# Editing a nanobody against the phosphohistidine phosphatase SixA

Target, SixA from Puniceicoccales (possibly a single domain): MRLYLLRHAEASYDAPSDSERELTPKGEKSIEKLCGLLKPKEFGDLLAVHHSTLLRAKQTAQLFREGLGLSIPQIEIAGLAPENDPLALLSFLHGSDKDLMIVGHNPHLSILTAWLLTGNPSADCIDFKKSGLLCLERGSGPSFRRPAGVWVLSWFLTNNPVSN

Starting binder, a 124-residue nanobody: QVKLEESGGGSVQTGGSLRLTCAASGRTDSINYMGWFRQAPGKEREFVSGINWDGSIAGYADSVKGRFTISRDNAKNTVDLQMNSLKPEDTAIYYCAASRNWPWFVAQDEYDYWGQGTQVTVSS

Folding the sequences together gives this model.
Amino acid sequence: MRLYLLRHAEASYDAPSDSERELTPKGEKSIEKLCGLLKPKEFGDLLAVHHSTLLRAKQTAQLFREGLGLSIPQIEIAGLAPENDPLALLSFLHGSDKDLMIVGHNPHLSILTAWLLTGNPSADCIDFKKSGLLCLERGSGPSFRRPAGVWVLSWFLTNNPVSN
Amino acid sequence: QVKLEESGGGSVQTGGSLRLTCAASGRTDSINYMGWFRQAPGKEREFVSGINWDGSIAGYADSVKGRFTISRDNAKNTVDLQMNSLKPEDTAIYYCAASRNWPWFVAQDEYDYWGQGTQVTVSS
């Protein structure tokens, strides 16, 4: 079972509200570039692209699907906002053996990733940049010592891999 | 086990509203998730909306977001789907589904219980 975590692309602060912030042209190009590094067949078992209630995440999901020619649906999920508790996702992450994709935000994604990789949500183990796409593979399910299960980093793609 | 019964279907004109209700009976204390799927003639069954036990996580297919609202009443063991601004492409049989586990919404084979469906028809 693979879990794909995508942080939304760059979005403008010139909006009526935070939830209505739209992707910049630079943000749109970053998703196009990301799609150019991937092959659609890598996502053949993916059933949907899930995204937060925020417009920038929805737009990122749409551009990702379009850029790879994926005909799978988009699903908006309450509970994926930057301030939401990543702990609420554990039951969902282990309730299914289907491949999952979530388009979301920091700090939510960074905390979730730290937890899945290390068992410690306070670990500062990832710089989850905008338009970054992380692939995790579930090694084993939840246990007392690893309540989030054991997850293995498969790969992580960012817009500027040579930049610090 | 668990039985699911849909109600509230019918015919409306474009722009109209309907409210679907799914009533769960039997061993409902084992249900963690309830949701709605739909199937138009000649199409595959698709996810519409779903909600977990405490309502903290709700999901919507983007095709219905902003028009449909899912809600639940644990005292009555019901889940409602308020459907506003209906379009002809919303015409389908709507199925209630429930799971003892925590499926990611679209995975139909992860839902344990299904209703028999209720017809929704939206005329132009």

The site on the target combines strand residues (His50, His51, Gln74 to Ala78, Leu100, Ile102), a helix bearing Leu89, Ser91 and Phe92, and a polar loop from Gly95 to Lys98. The nanobody meets it with its framework and its binding loops, chiefly CDR2 and CDR3. Numbering runs sequentially along each chain, without an antibody scheme.

Every structure and every effect on binding here is computed rather than measured. Each design adds edits to the best binder so far, the incumbent, and is compared with it.

## CDR3 and the target's polar loop

Q: What happens with N101R and W102Y, neighbors in CDR3?

A: The pair is computed to be favorable, and both edits enter the incumbent. Asn101 only grazes the target's Gly95, whereas the longer, positive arginine forms a salt bridge with the target's Asp97. Tyr102 keeps tryptophan's contacts with Ser91 and Phe92 and adds a backbone hydrogen bond to Gly95. A firmer hold on this loop may explain the gain, though neither edit is tested alone.

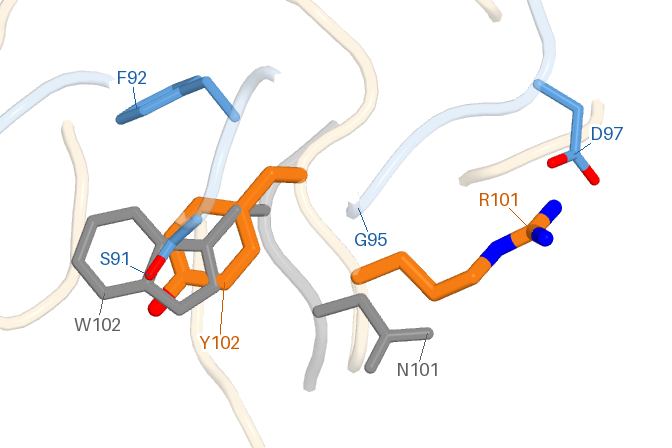
W102Y and N101R near the target's Ser91, Phe92, Gly95 and Asp97, with old side chains gray, new ones orange and target residues blue. Dashes in these pictures mark polar contacts in a single prediction; only those that persist from model to model count as bonds in the text.

Q: How do W104R and E110P, also in CDR3, fare?

A: They are computed to be strongly unfavorable, and the binder cannot be placed reliably. The incumbent's Trp104 nestles among the target's His50, Leu89, Phe92, Leu100 and Ile102, while its Glu110 hydrogen-bonds to Ser96 and the Asp97 backbone. Arginine probably suits those largely hydrophobic surroundings poorly, and proline has no side-chain group for such bonds.

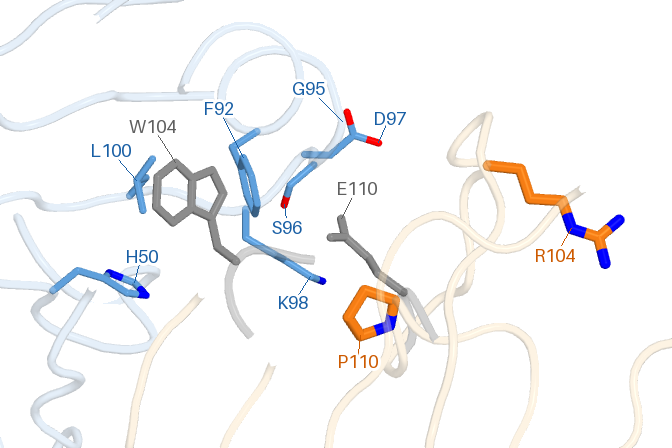
W104R and E110P, overlaid on the earlier pose, with the target's His50, Phe92, Gly95 to Lys98 and Leu100.

Q: And G59R in CDR2 with E110D in CDR3?

A: This design is also computed to be highly unfavorable, with no dependable binding mode. The binder's Gly59 skims the target strand from Ile75 to Ile77, where arginine may lack room. Aspartate keeps Glu110's charge but might be too short for its hydrogen bonds.

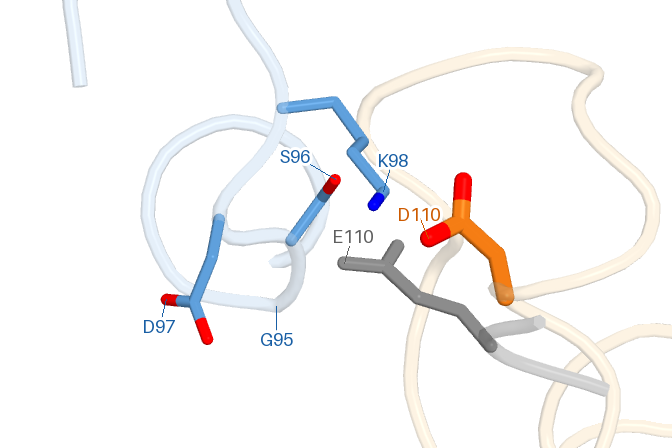
E110D, overlaid on the earlier pose, beside the target's Gly95 to Lys98.

## CDR1, CDR2 and the target's strand and helix

Q: What comes of Y33V in CDR1 and A58T in CDR2?

A: Together they are computed to be strongly favorable, and both are carried forward. Valine touches the target's Phe92 as tyrosine does, and threonine keeps alanine's backbone hydrogen bond to the target's Ala78. The binder's Ile57 and Phe105 even lose touch with Ala88 and His50, respectively, so contacts do not explain the gain. Both new residues are beta-branched and might steady the nanobody's strands.

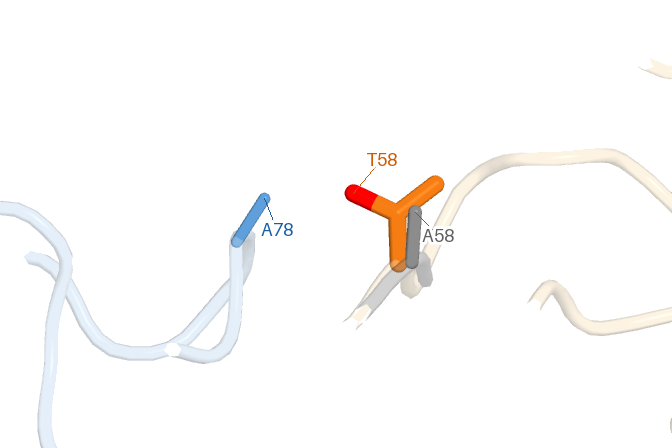
A58T next to the target's Ala78.

Q: What about G59L in CDR2 with P103T in CDR3?

A: The change is computed to be very unfavorable, leaving the binder's placement uncertain. Gly59 lies lightly against the target strand, and Pro103 brushes the target's Gly95 and Ser96. Leucine could crowd the strand, while losing proline could loosen CDR3.

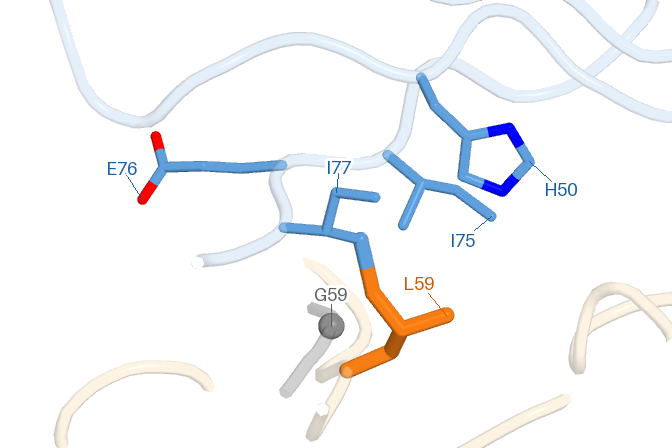
G59L with the target's His50, Ile75, Glu76 and Ile77.

Q: How does CDR2 respond to N52A and I57L?

A: These edits are computed to be favorable and join the incumbent. Ala52 retains asparagine's contact with the target's Phe92. Ile57 also rests against Phe92, but leucine additionally reaches Ile77, Gly79 and Leu89. Its different branching plausibly fits the hydrophobic patch between strand and helix better, although Ala52 may contribute.

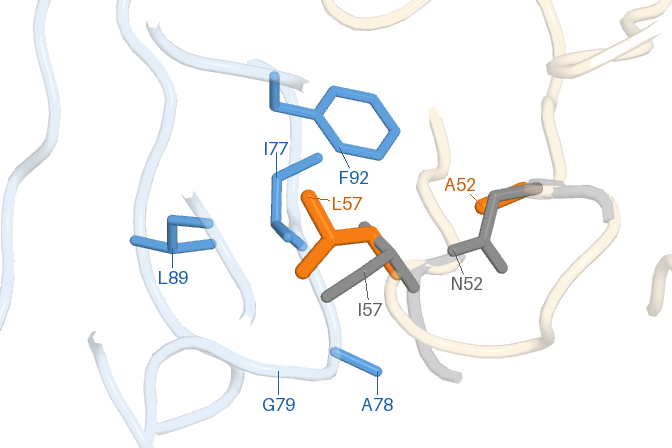
I57L and N52A among the target's Ile77, Ala78, Gly79, Leu89 and Phe92.

Q: What follows from T58P in CDR2 and Y102D in CDR3?

A: The result is computed to be strongly unfavorable. Pro58 keeps the backbone bond to the target's Ala78 and leans against that residue. Asp102 hydrogen-bonds to the target's Ser91 but gives up tyrosine's hold on Gly95. The binder's Ala52 also loses Phe92, and Leu57 loses Ile77 and Gly79, suggesting that CDR2 sits less snugly.

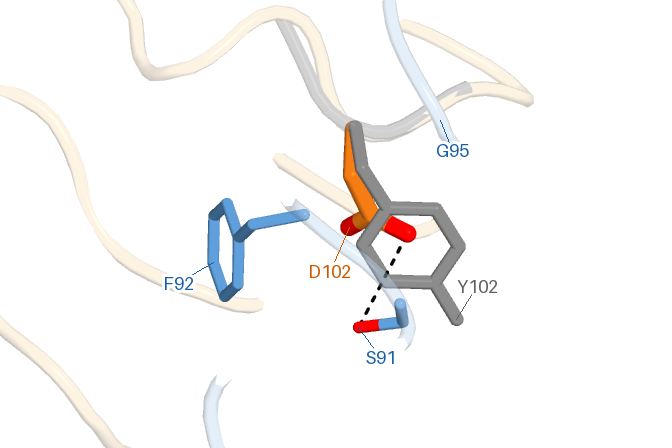
Y102D beside the target's Ser91, Phe92 and Gly95.

Q: How do the adjacent CDR2 edits S56N and L57K compare with the incumbent?

A: By a wide margin they are computed to be unfavorable, and no trustworthy pose emerges. The binder's Ser56 has only glancing contact with the target, but Leu57 fills the patch at Ile77, Leu89 and Phe92. Burying lysine's charge there is the likelier problem.

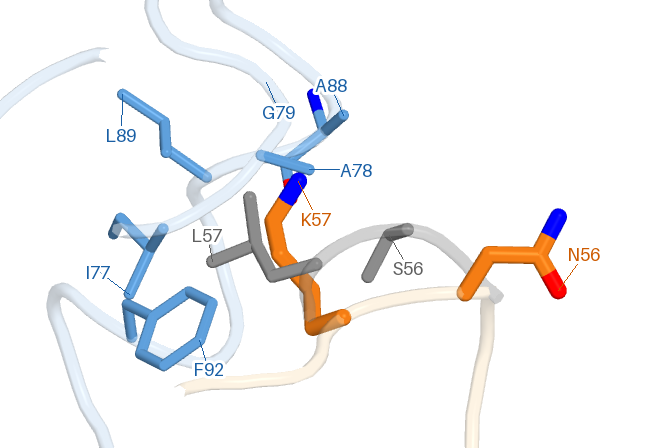
L57K and S56N near the target's Ile77, Ala78, Gly79, Ala88, Leu89 and Phe92.

## The surface around the target's Phe92

Q: What is the effect of S56A in CDR2 with F105H in CDR3?

A: It is computed to be markedly unfavorable, with the complex left ill-defined. Ser56 is peripheral, whereas the binder's Phe105 lies against the target's Ile77 and Phe92. Histidine's smaller, more polar ring may match them poorly, though the alanine could also matter.

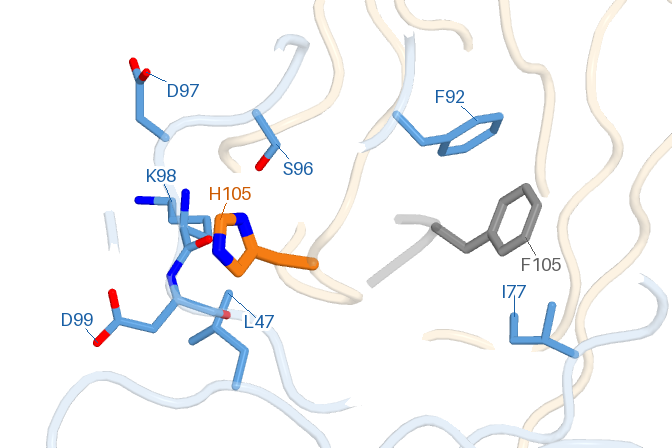
F105H, overlaid on the earlier pose, with the target's Leu47, Ile77, Phe92 and Ser96 to Asp99.

Q: What if CDR3 takes R101H and W104H?

A: That design is computed to be unfavorable. His101 loses arginine's salt bridge to the target's Asp97 and only skims Gly95. His104 keeps the hydrogen bonds to His50 and Phe92 and adds one to the Lys98 backbone, but no longer nestles against His50 or Ile102. The binder's Val33 and Ala52 lose Phe92, and Leu57 loses Ile77. The new bond apparently cannot offset these losses.

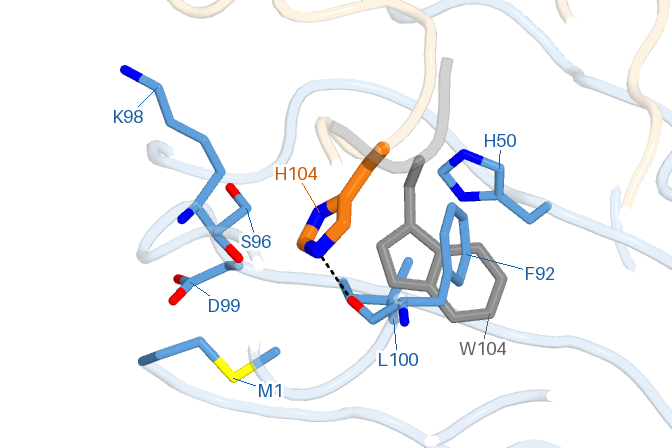
W104H among the target's Met1, His50, Phe92, Ser96, Lys98, Asp99 and Leu100.

Q: Where do A52G and G59N in CDR2 lead?

A: To a design computed to be very unfavorable, which has no convincing fit. Glycine removes the methyl group with which Ala52 meets the target's Phe92. Asparagine adds bulk where Gly59 passes the target's Glu76 and Ile77, so crowding is again a possible cause.

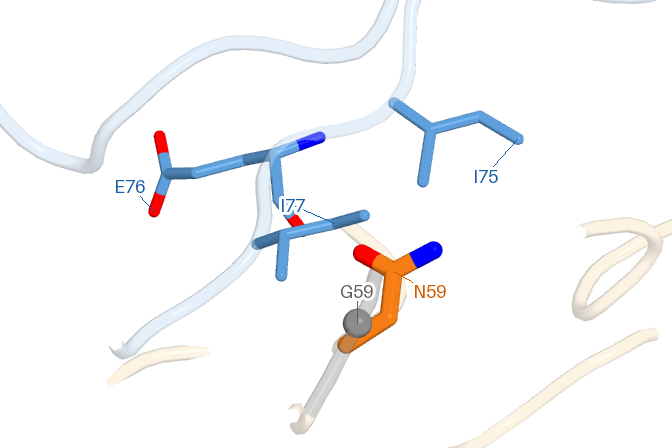
G59N beside the target's Ile75, Glu76 and Ile77.

Q: And A52I in CDR2 with Y102W in CDR3?

A: This pair is computed to be unfavorable. Both residues keep their predecessors' contacts, including the backbone bond to the target's Gly95, which therefore does not require tyrosine. Elsewhere, the binder's Leu57 loses Gly79 and Leu89, and Trp104 trades its packing against His50 for Leu93. The extra bulk may displace these neighbors.

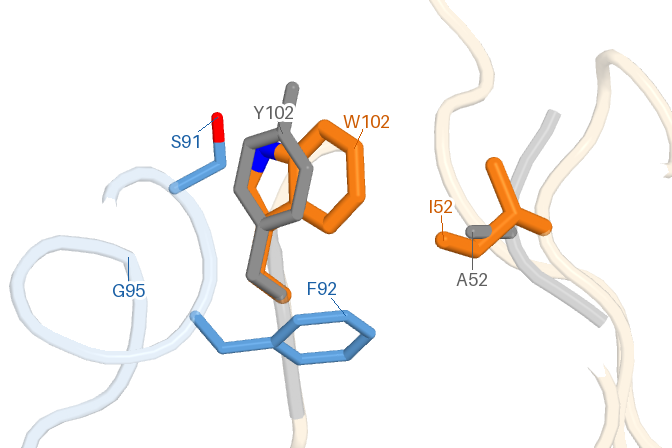
Y102W and A52I near the target's Ser91, Phe92 and Gly95.

## CDR1 and CDR3 across the site

Q: What do V33W in CDR1 and E110S in CDR3 do?

A: They are computed to be strongly unfavorable. Val33 touches the target's Phe92 and Glu110 engages Ser96 to Lys98, but neither replacement keeps a consistent contact. Although the binder's Phe105 gains His50 and Ile75, Leu57 loses Ile77, Tyr102 slips off Gly95, and Arg101's salt bridge breaks. Tryptophan may be too large and serine too short.

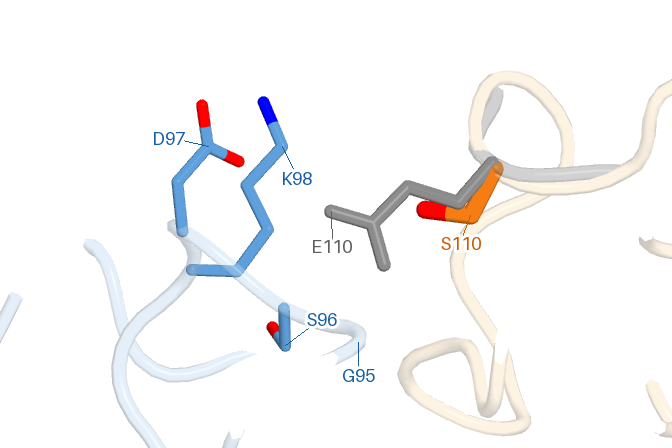
E110S beside the target's Gly95 to Lys98.

Q: How does CDR3 fare with Y102N and F105D?

A: The combination is computed to be highly unfavorable, and its position on the target is unresolved. Both original rings contact the target's Phe92, and Phe105 also meets Ile77. Small polar replacements probably cover this surface poorly, with aspartate adding a charge that is costly to bury.

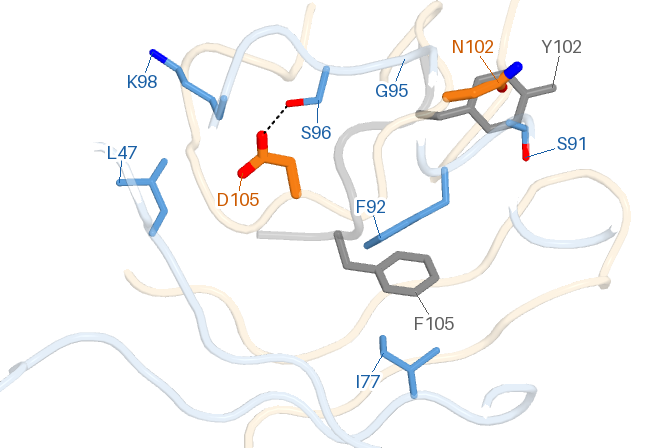
Y102N and F105D with the target's Leu47, Ile77, Ser91, Phe92, Gly95, Ser96 and Lys98.

Q: What about Y102Q and V106L in CDR3?

A: These too are computed to be strongly unfavorable. Gln102 keeps tyrosine's contacts with the target's Ser91, Phe92 and Gly95, and Leu106 meets the target's Leu47 and Ala48 as valine does. The contacts leave the drop unexplained; losing the ring is one possibility.

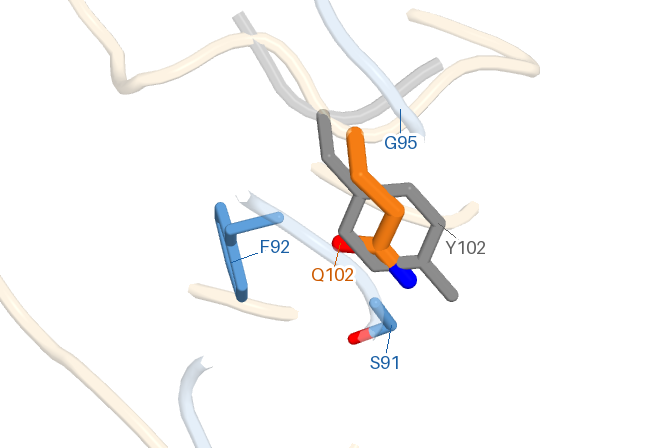
Y102Q beside the target's Ser91, Phe92 and Gly95.

## The whole interface

The best design carries Y33V, N52A, I57L, A58T, N101R and W102Y. It is computed to be far more favorable than the start, and its interface is predicted with confidence.

Its sequence: QVKLEESGGGSVQTGGSLRLTCAASGRTDSINVMGWFRQAPGKEREFVSGIAWDGSLTGYADSVKGRFTISRDNAKNTVDLQMNSLKPEDTAIYYCAASRRYPWFVAQDEYDYWGQGTQVTVSS

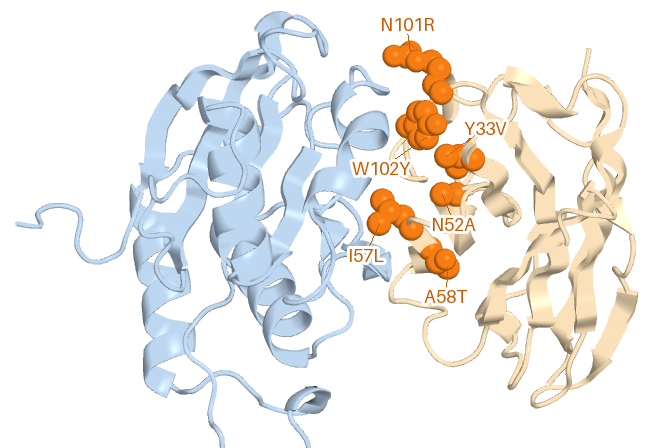
The final complex, with the target pale blue, the binder pale orange and side chains that differ from the start as orange spheres.

## What the target wants

The predictions favor a hydrophobic cluster around the target's Phe92: compact Val33 and Ala52, Leu57 reaching toward Ile77 and Leu89, and aromatic rings at binder positions 102, 104 and 105, best as Tyr, Trp and Phe. At the polar loop, they favor long charged side chains, with Arg101 paired to the target's Asp97 and Glu110 hydrogen-bonded to Ser96.

Along the target strand, the binder's Thr58 and Tyr60 make backbone bonds on either side of Gly59. The binder's Asp62 bonds to His51 and Gln74, while Lys65 and Asp109 form salt bridges to Glu76 and Lys98. Tyr60 and these charged residues are never edited, so their importance is untested.

The predictions disfavor charged or small polar residues in the cluster, added bulk at 33 or 52, any tested replacement for Gly59, and shorter residues at 110. Because all edits come in pairs, each single-position preference remains an inference.